A phenylalanine in one of the target's loops offers an aromatic ring for a binder to lean against. The target is a carboxypeptidase regulatory-like domain-containing protein from Bacillota, possibly just one domain of it, and the binder is a helical, 93-residue minibinder. All structures and outcomes here are computed, with no experimental check.

Target: MPQGYLRIEVYNEQSLPVSNATVTIFNGNLMVRQVVCEKTDAMGRCKEIALEAPHPSLSQQSTTARRPYSTYSVEVSHVEYDTEVVHNVQIFADIGSTLTVILREKKGETPGRNENDLGEHKLFTGTGRTYA

Starting binder: GKEYNLAYLYYYRYLALHYIQQAKNYLEPAKYLKGNLKKQYINEAKYALSLAKEFFEKFEKMLKEGEKVDVSSKEIKEEIKRLEKVIEELSSQ

Here is the predicted structure of the unmutated complex.
């Protein structure tokens, strides 16, 4: 299966790296199938993560203009911060991507949960193509 | 043949969209980051956007010279322009 690569960088609201944050990656937006779980280092980074993604060159003979990416959700949690979730993270084969997550200090003992959607922007959903 | 060219048309379109998303991935945090890290993120966004423009131009060229297909290009161009304005605004802070 072809793979794309994701680099996660985690900072707080003071632009300081957050170490020991738990980065959990799920296939798709329903967050049912966990595929990666890593911790950030002192620089707020995980090692580069390889994720399955389709390559468009593999479909050229089938004549379908399938989306050349797979979609993932990324959850970042830490004992001192609210949990941040990013949906619709798109991974393209043989291409590296960077996702930066800014953690916000929790206000009470129970961490809040913030969910952000990078969006199936209408640019990505405009796939009403016709074949000649 | 023509199926091969159609696959590359969509490939360039998706690459342009990919680098648009990469620019956004740098610009959104840049709004909250400070100092040299903010400047670094703005520069990474500029680079990503330059790649988006490159692949968008390849896509547009193929769209104009190739098979007539019903795919949107205007919204991609507008998004690139919008991101250029965001970069300019952040750079002036």
């Amino acid at each position: 299966m072809p793979q794309g690569y994701l680099r996660i960088e985690v900072y707080n609201e003071q632009s300081l790296p957050v170490s020991n944050a738990t980065v959990t990656i799920f296939n798709g937006n329903l967050m049912v199938r966990q595929v990666v779980c890593e911790k950030t280092d002192a620089m707020g980074r995980c090692k580069e993560i390889a994720l399955e993604a389709p390559h468009p060159s593999l479909s050229q003979q089938s004549t379908t203009a399938r989306r050349p990416y797979s979609t993932y959700s990324v959850e970042v949690s830490h004992v001192e911060y609210d949990t941040e979730v990013v949906h619709n993270v798109q991974i393209f084969a043989d291409i590296g991507s960077t996702l930066t997550v800014i953690l916000r200090e929790k206000k009470g003992e129970t961490p809040g949960r913030n969910e952000n959607d990078l969006g199936e922007h209408k640019l990505f959903t405009g796939t009403g193509r016709t074949y000649a | 043949g023509k199926e091969y060219n159609l696959a590359y048309l969509y490939y360039y379109r998706y690459l342009a969209l990919h680098y648009i998303q990469q620019a956004k991935n740098y610009l959104e945090p840049a709004k909250y980051l400070k100092g040299n890290l903010k400047k670094q993120y703005i520069n990474e966004a500029k680079y990503a956007l330059s790649l988006a423009k490159e692949f968008f131009e390849k896509f547009e060229k193929m769209l104009k010279e190739g098979e007539k297909v019903d795919v949107s290009s205007k919204e991609i161009k507008e998004e690139i322009k919008r991101l250029e304005k965001v970069i300019e605004e952040l750079s002036s802070q």

That phenylalanine is the target's F92. Each design makes swaps in the parent sequence, the best binder so far, and is compared with it.

## Design 1: Y14L, P29H

Binder Y14 rests against target R67, P68 and Y69, and binder P29 against target T100 and I102. Swap in Y14L and P29H and the binder ends up weaker in the prediction. L14 keeps only target P68, and H29 finds no lasting partner. Leucine probably cannot span the loop as the ring does, though either swap could be responsible.

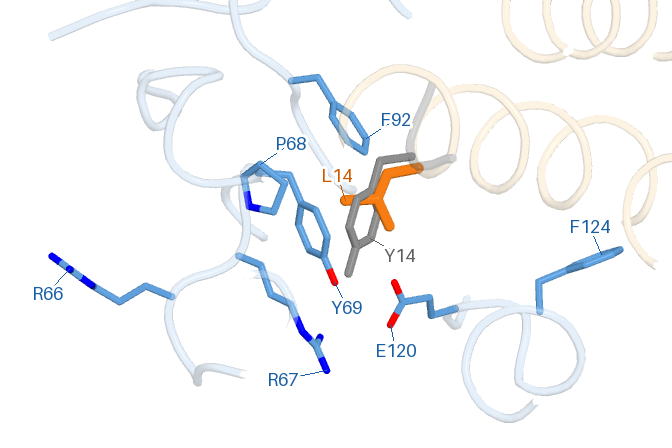
Y14L near target R67, P68 and Y69, with the old side chain gray, the new one orange and target residues blue. Here and below, any dashes link polar atoms that lie close in one sampled model; the description keeps to bonds found in a majority of the models.

## Design 2: Y8W, L17W, D70N, E75L

Binder L17 meets target L123 and F124, binder D70 and E75 graze the target, and binder Y8 is free. The set is predicted to be about binding-neutral. W17 trades target F124 for H121 and L75 meets target L123, while binder Y14 trades target R67 for F92. The exchanges may cancel.

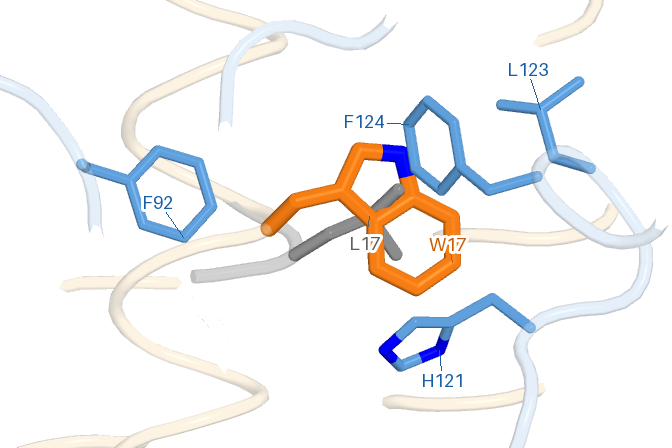
L17W near target H121, L123 and F124.

## Design 3: L6N, R13K, N25D, E67S

Binder N25 hydrogen-bonds to the backbone of target T98, and binder R13 brushes target L123 and G126; the other two have no steady partner. This variant's predicted binding underperforms the parent sequence. Its placement is too uncertain for contacts to explain why.

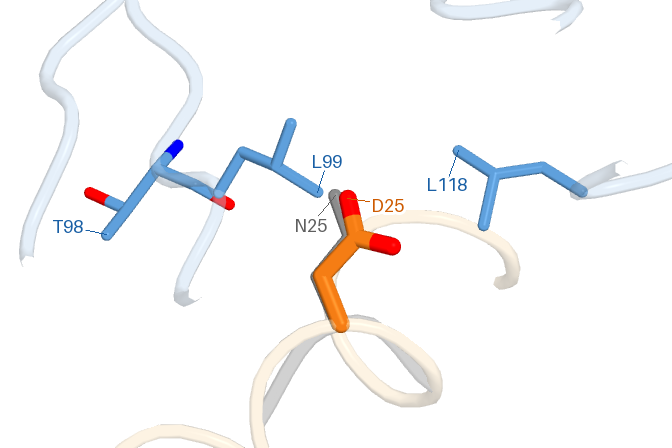
N25D, laid onto the earlier pose, near target T98, L99 and L118.

## Design 4: P29N, Y32V

Binder P29 sits against target T100 and I102, while binder Y32 skims target E13 and S15. With these swaps, predicted binding goes up sharply, giving a new parent sequence. N29 keeps target T100 and V32 lightly meets target S15 and I102. Contacts are lost overall, so they do not explain the gain. Removing a proline may relax the first helix, but neither swap is tested alone.

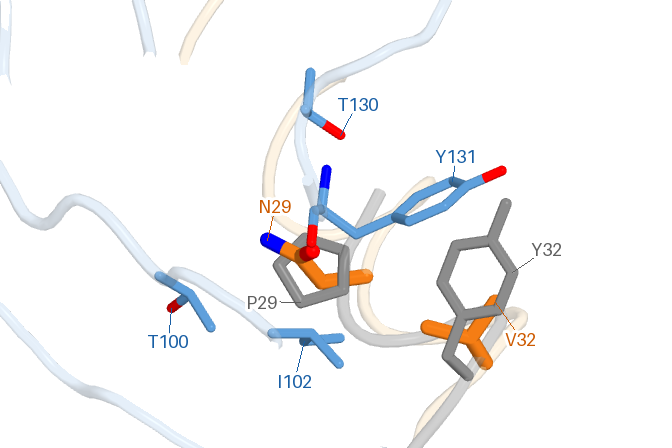
Y32V and P29N near target T100 and I102.

## Design 5: N5T, L37Y

Binder L37 lies against target Y11; binder N5 has no partner. In the modelled complex, this pair is strongly affinity-reducing. Y37 still meets target Y11 and T5 stays free, so contacts say little. The larger ring may fit poorly, since the binder shifts.

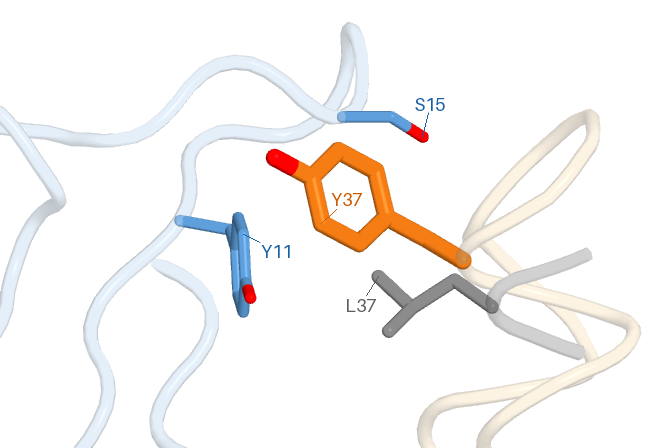
L37Y near target Y11 and S15.

## Design 6: Y8R, L15N

Binder Y8 grazes target S57, and binder L15 leans on target F92. Swap in Y8R and L15N and the binder is predicted to end up much weaker. R8 is free, N15 only brushes target I95, and binder Y11 loses target P56 and P68. A polar amide is probably a poor substitute for leucine beside an aromatic ring.

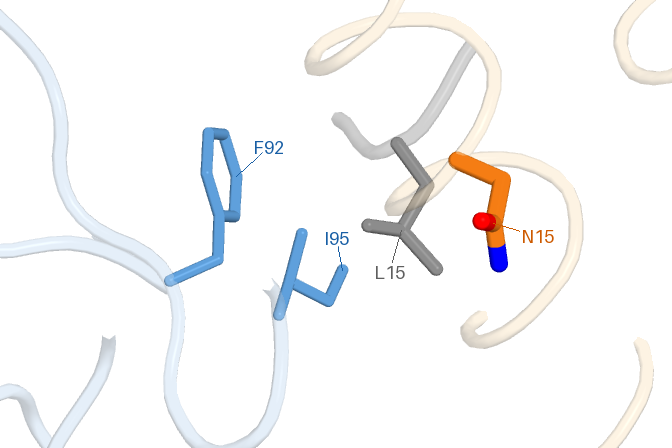
L15N near target F92 and I95.

## Design 7: Y8F, L17F, E28V, V32F

Binder Y8 and V32 touch the target lightly, while binder L17 and E28 currently hold nothing. The set is a large predicted loss for binding. F17 reaches target P68, F92 and H121, V28 meets target N116 and L118, and F32 meets target I102 and R104. However, binder Y11 loses target P56 and P68, and binder Y14 loses target R67. Added bulk may lever the helix off that loop.

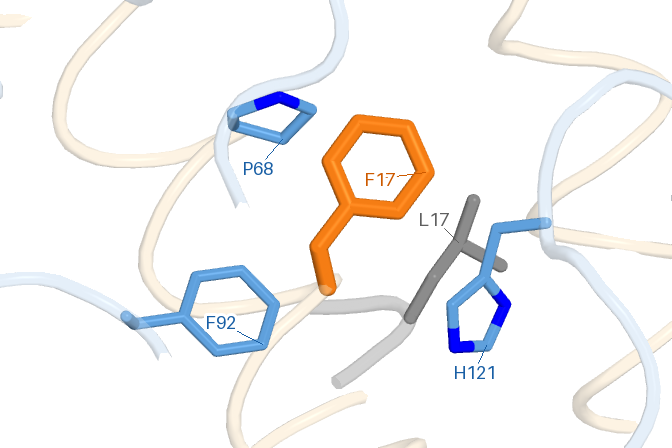
L17F near target P68, F92 and H121.

## Design 8: K38R, Y41K

Binder Y41 hydrogen-bonds to target E9 and T100; binder K38 is free. The variant's predicted binding outperforms the parent sequence, which it replaces. K41 forms a salt bridge with target E9 and retains the bond to target T100, while R38 stays free. Pairing opposite charges is the likely benefit, although both swaps arrive together.

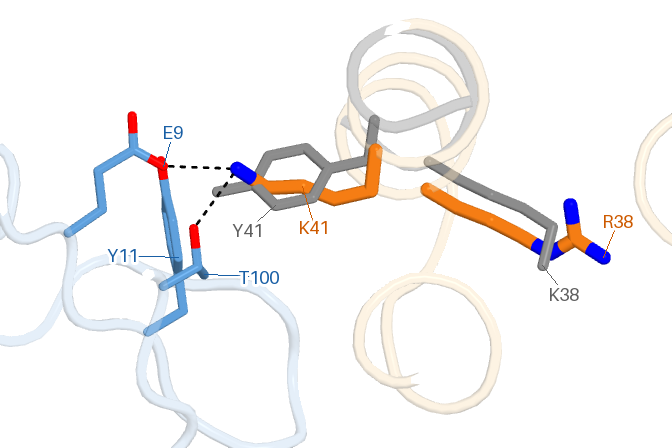
Y41K and K38R, with target E9, Y11 and T100.

## Design 9: H18F, V69T

Binder H18 contacts target F92 and hydrogen-bonds to target Q90; binder V69 has no partner. With these swaps, computed binding roughly stays put. F18 meets both target residues without the hydrogen bond, suggesting that a ring matters more here than its polarity.

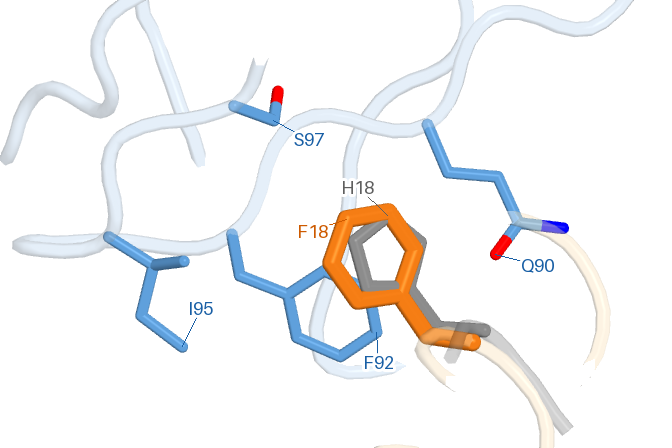
H18F near target Q90 and F92.

## Design 10: Y10F, L15I

Binder Y10 touches target A65, and binder L15 touches target F92. For the complex, this pair is predicted to be affinity-reducing. F10 loses its contact, while I15 retains target F92. The missing hydroxyl could matter, as could isoleucine's branching, which suits a helix less well.

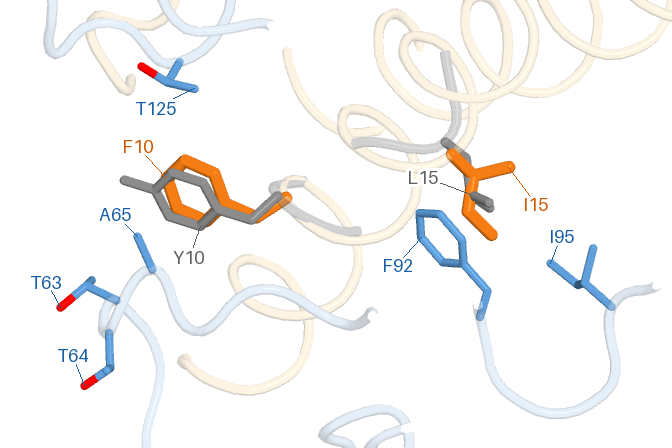
Y10F and L15I near target A65 and F92.

## Design 11: Y4L, H18F, Q21I, Y26F

Binder Y4 and Y26 skim target L58 and T98, respectively. Binder H18 hydrogen-bonds to target Q90, and binder Q21 to the backbone of target L118. Swap in all four and the binder ends up stronger in the prediction, becoming the parent sequence. L4 settles against target L58, F18 against target Q90 and F92, I21 against target L118 and F124, and F26 against target T98. Better nonpolar packing plausibly outweighs the lost hydrogen bonds, though no single swap can be credited.

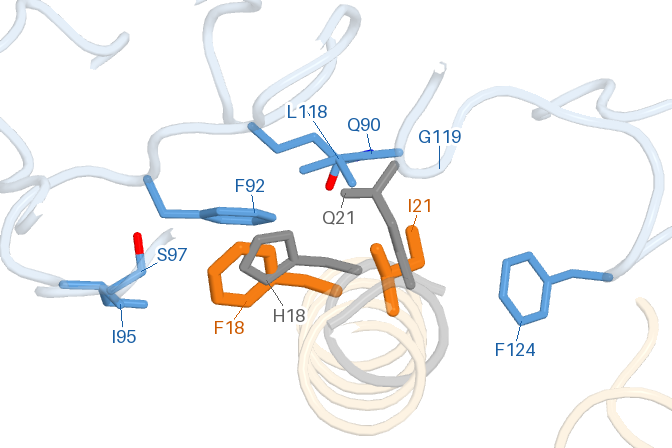
Q21I and H18F near target Q90, F92, L118 and F124.

## Design 12: L15F, N25S

Binder L15 rests on target F92, and binder N25 grazes target L118. The pair is a large loss for predicted binding. S25 makes only faint contact. F15 still meets target F92, but binder Y14 no longer does, so the bigger side chain may crowd out its neighbour.

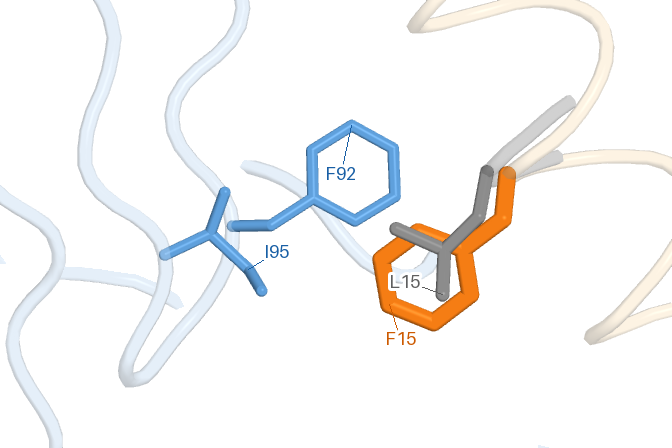
L15F near target F92 and I95.

## Design 13: Y10K, K41Y

Binder Y10 is now free, and binder K41 pairs with target E9. This variant's modelled binding underperforms the parent sequence by a wide margin. Y41 hydrogen-bonds to target E9 and T100 but cannot form the salt bridge. This supports a role for the charge, though the partnerless K10 may also contribute.

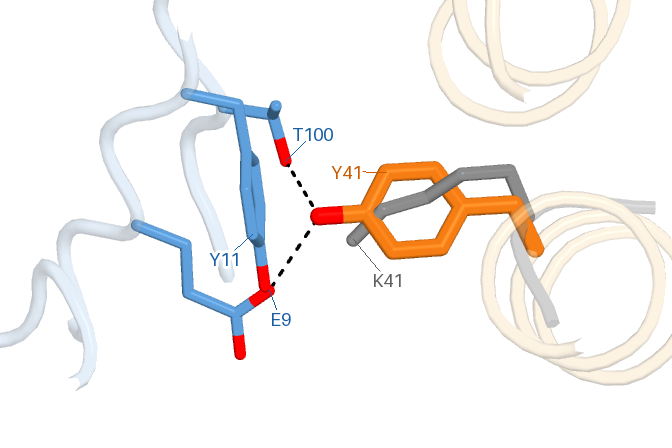
K41Y near target E9, Y11 and T100.

## Design 14: L15V, L33Y, Q40R, E75Q

Binder L15 meets target F92, binder L33 target S15 and I102, and binder E75 target F124; binder Q40 brushes target E9. With these swaps, predicted binding goes down steeply. The binder adopts a different pose, where R40 pairs with target E9 and Y33 bonds to the backbone of target T100. V15 loses target F92 and Q75 loses target F124, which the new polar contacts apparently cannot offset.

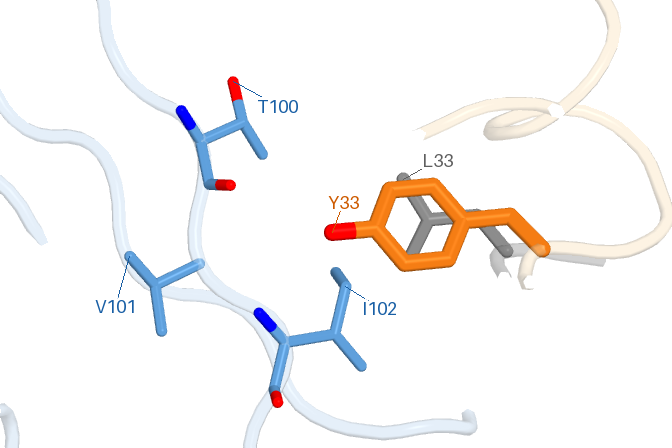
L33Y near target T100, V101 and I102, with the old binder laid onto the new pose.

## Design 15: G1Q, L15I, L33P, D70E

Binder L15 and L33 hold target F92 and I102, respectively; binder D70 grazes target Y131, and binder G1 is free. The set is strongly affinity-reducing in the computed complex. I15 slips off target F92, and P33 only skims target E13, S15 and I102. Loosening both leucine sites probably explains much of the drop.

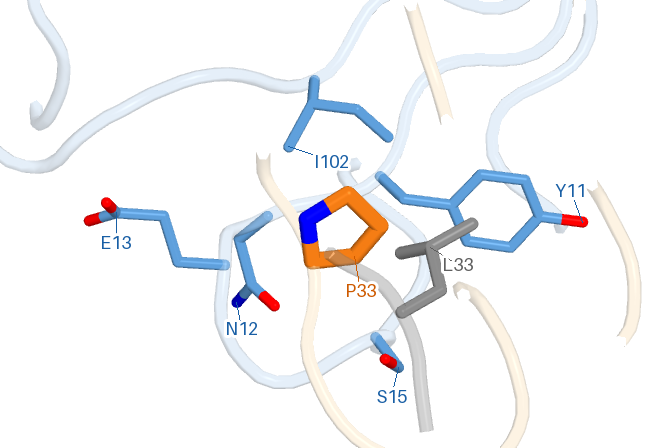
L33P near target E13, S15 and I102.

## Design 16: A7E, R13E

Binder A7 brushes target S57 and L58, and binder R13 has no stable partner. Swap in both glutamates and the binder is expected to bind much like the parent sequence. Neither holds the target, which may be why the added negative charge is tolerated.

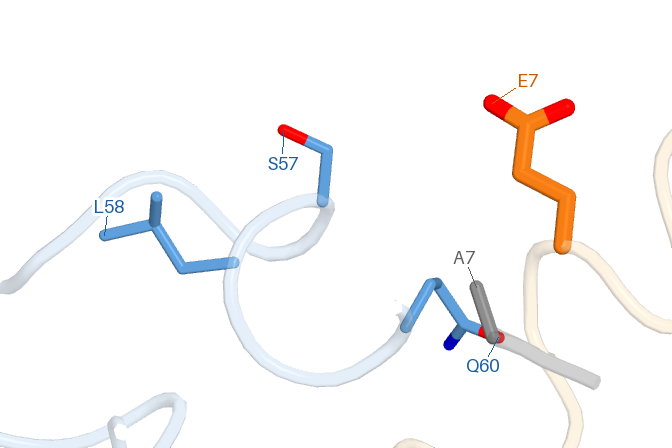
A7E near target S57, L58 and Q60.

## Design 17: F18L, E75A

Binder F18 covers target Q90 and F92, and binder E75 lies against target F124. The pair is a predicted loss for binding. L18 keeps only target F92, and A75 reaches nothing. Both smaller side chains probably leave useful surface uncovered.

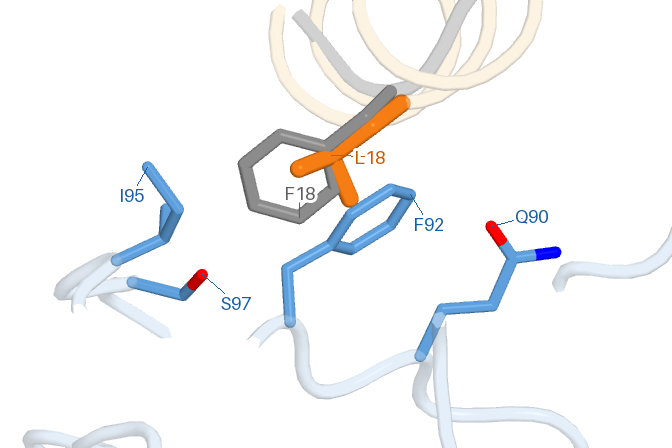
F18L near target Q90 and F92.

## What the target wants

The best binder is design 11, predicted to bind far better than the start, with a confidently modelled interface. It carries Y4L, H18F, Q21I, Y26F, P29N, Y32V, K38R and Y41K.

Final binder: GKELNLAYLYYYRYLALFYIIQAKNFLENAKVLKGNLRKQKINEAKYALSLAKEFFEKFEKMLKEGEKVDVSSKEIKEEIKRLEKVIEELSSQ

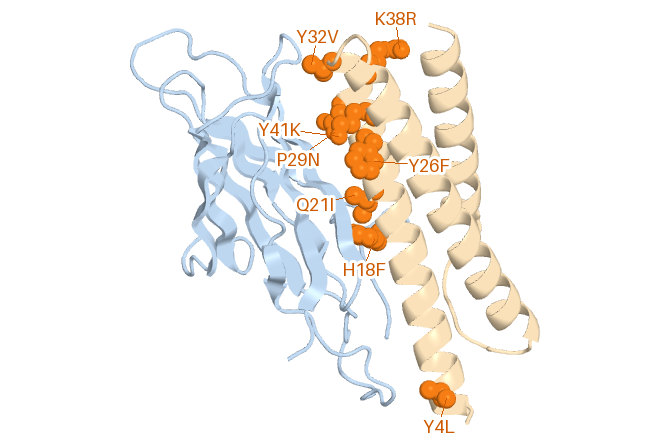
The final complex, target pale blue and binder pale orange, with side chains that differ from the start as orange spheres.

The predictions favor surrounding target F92 with rings at binder positions 14 and 18 and leucine at 15. Binder Y14, helped by Y11, also holds the loop around target P68. Nonpolar side chains suit binder position 4 against target L58, 17 and 21 against target F124, and 26 against target T98.

Farther along, they favor asparagine over proline at binder position 29, valine at 32 and leucine at 33 beside target I102, leucine at 37 against target Y11, and lysine at 41 opposite target E9.

They disfavor replacing binder L15, shrinking the rings at 14 and 18, removing the charge at 41, and adding bulk that displaces existing contacts. Because every design combines swaps, each preference remains an inference.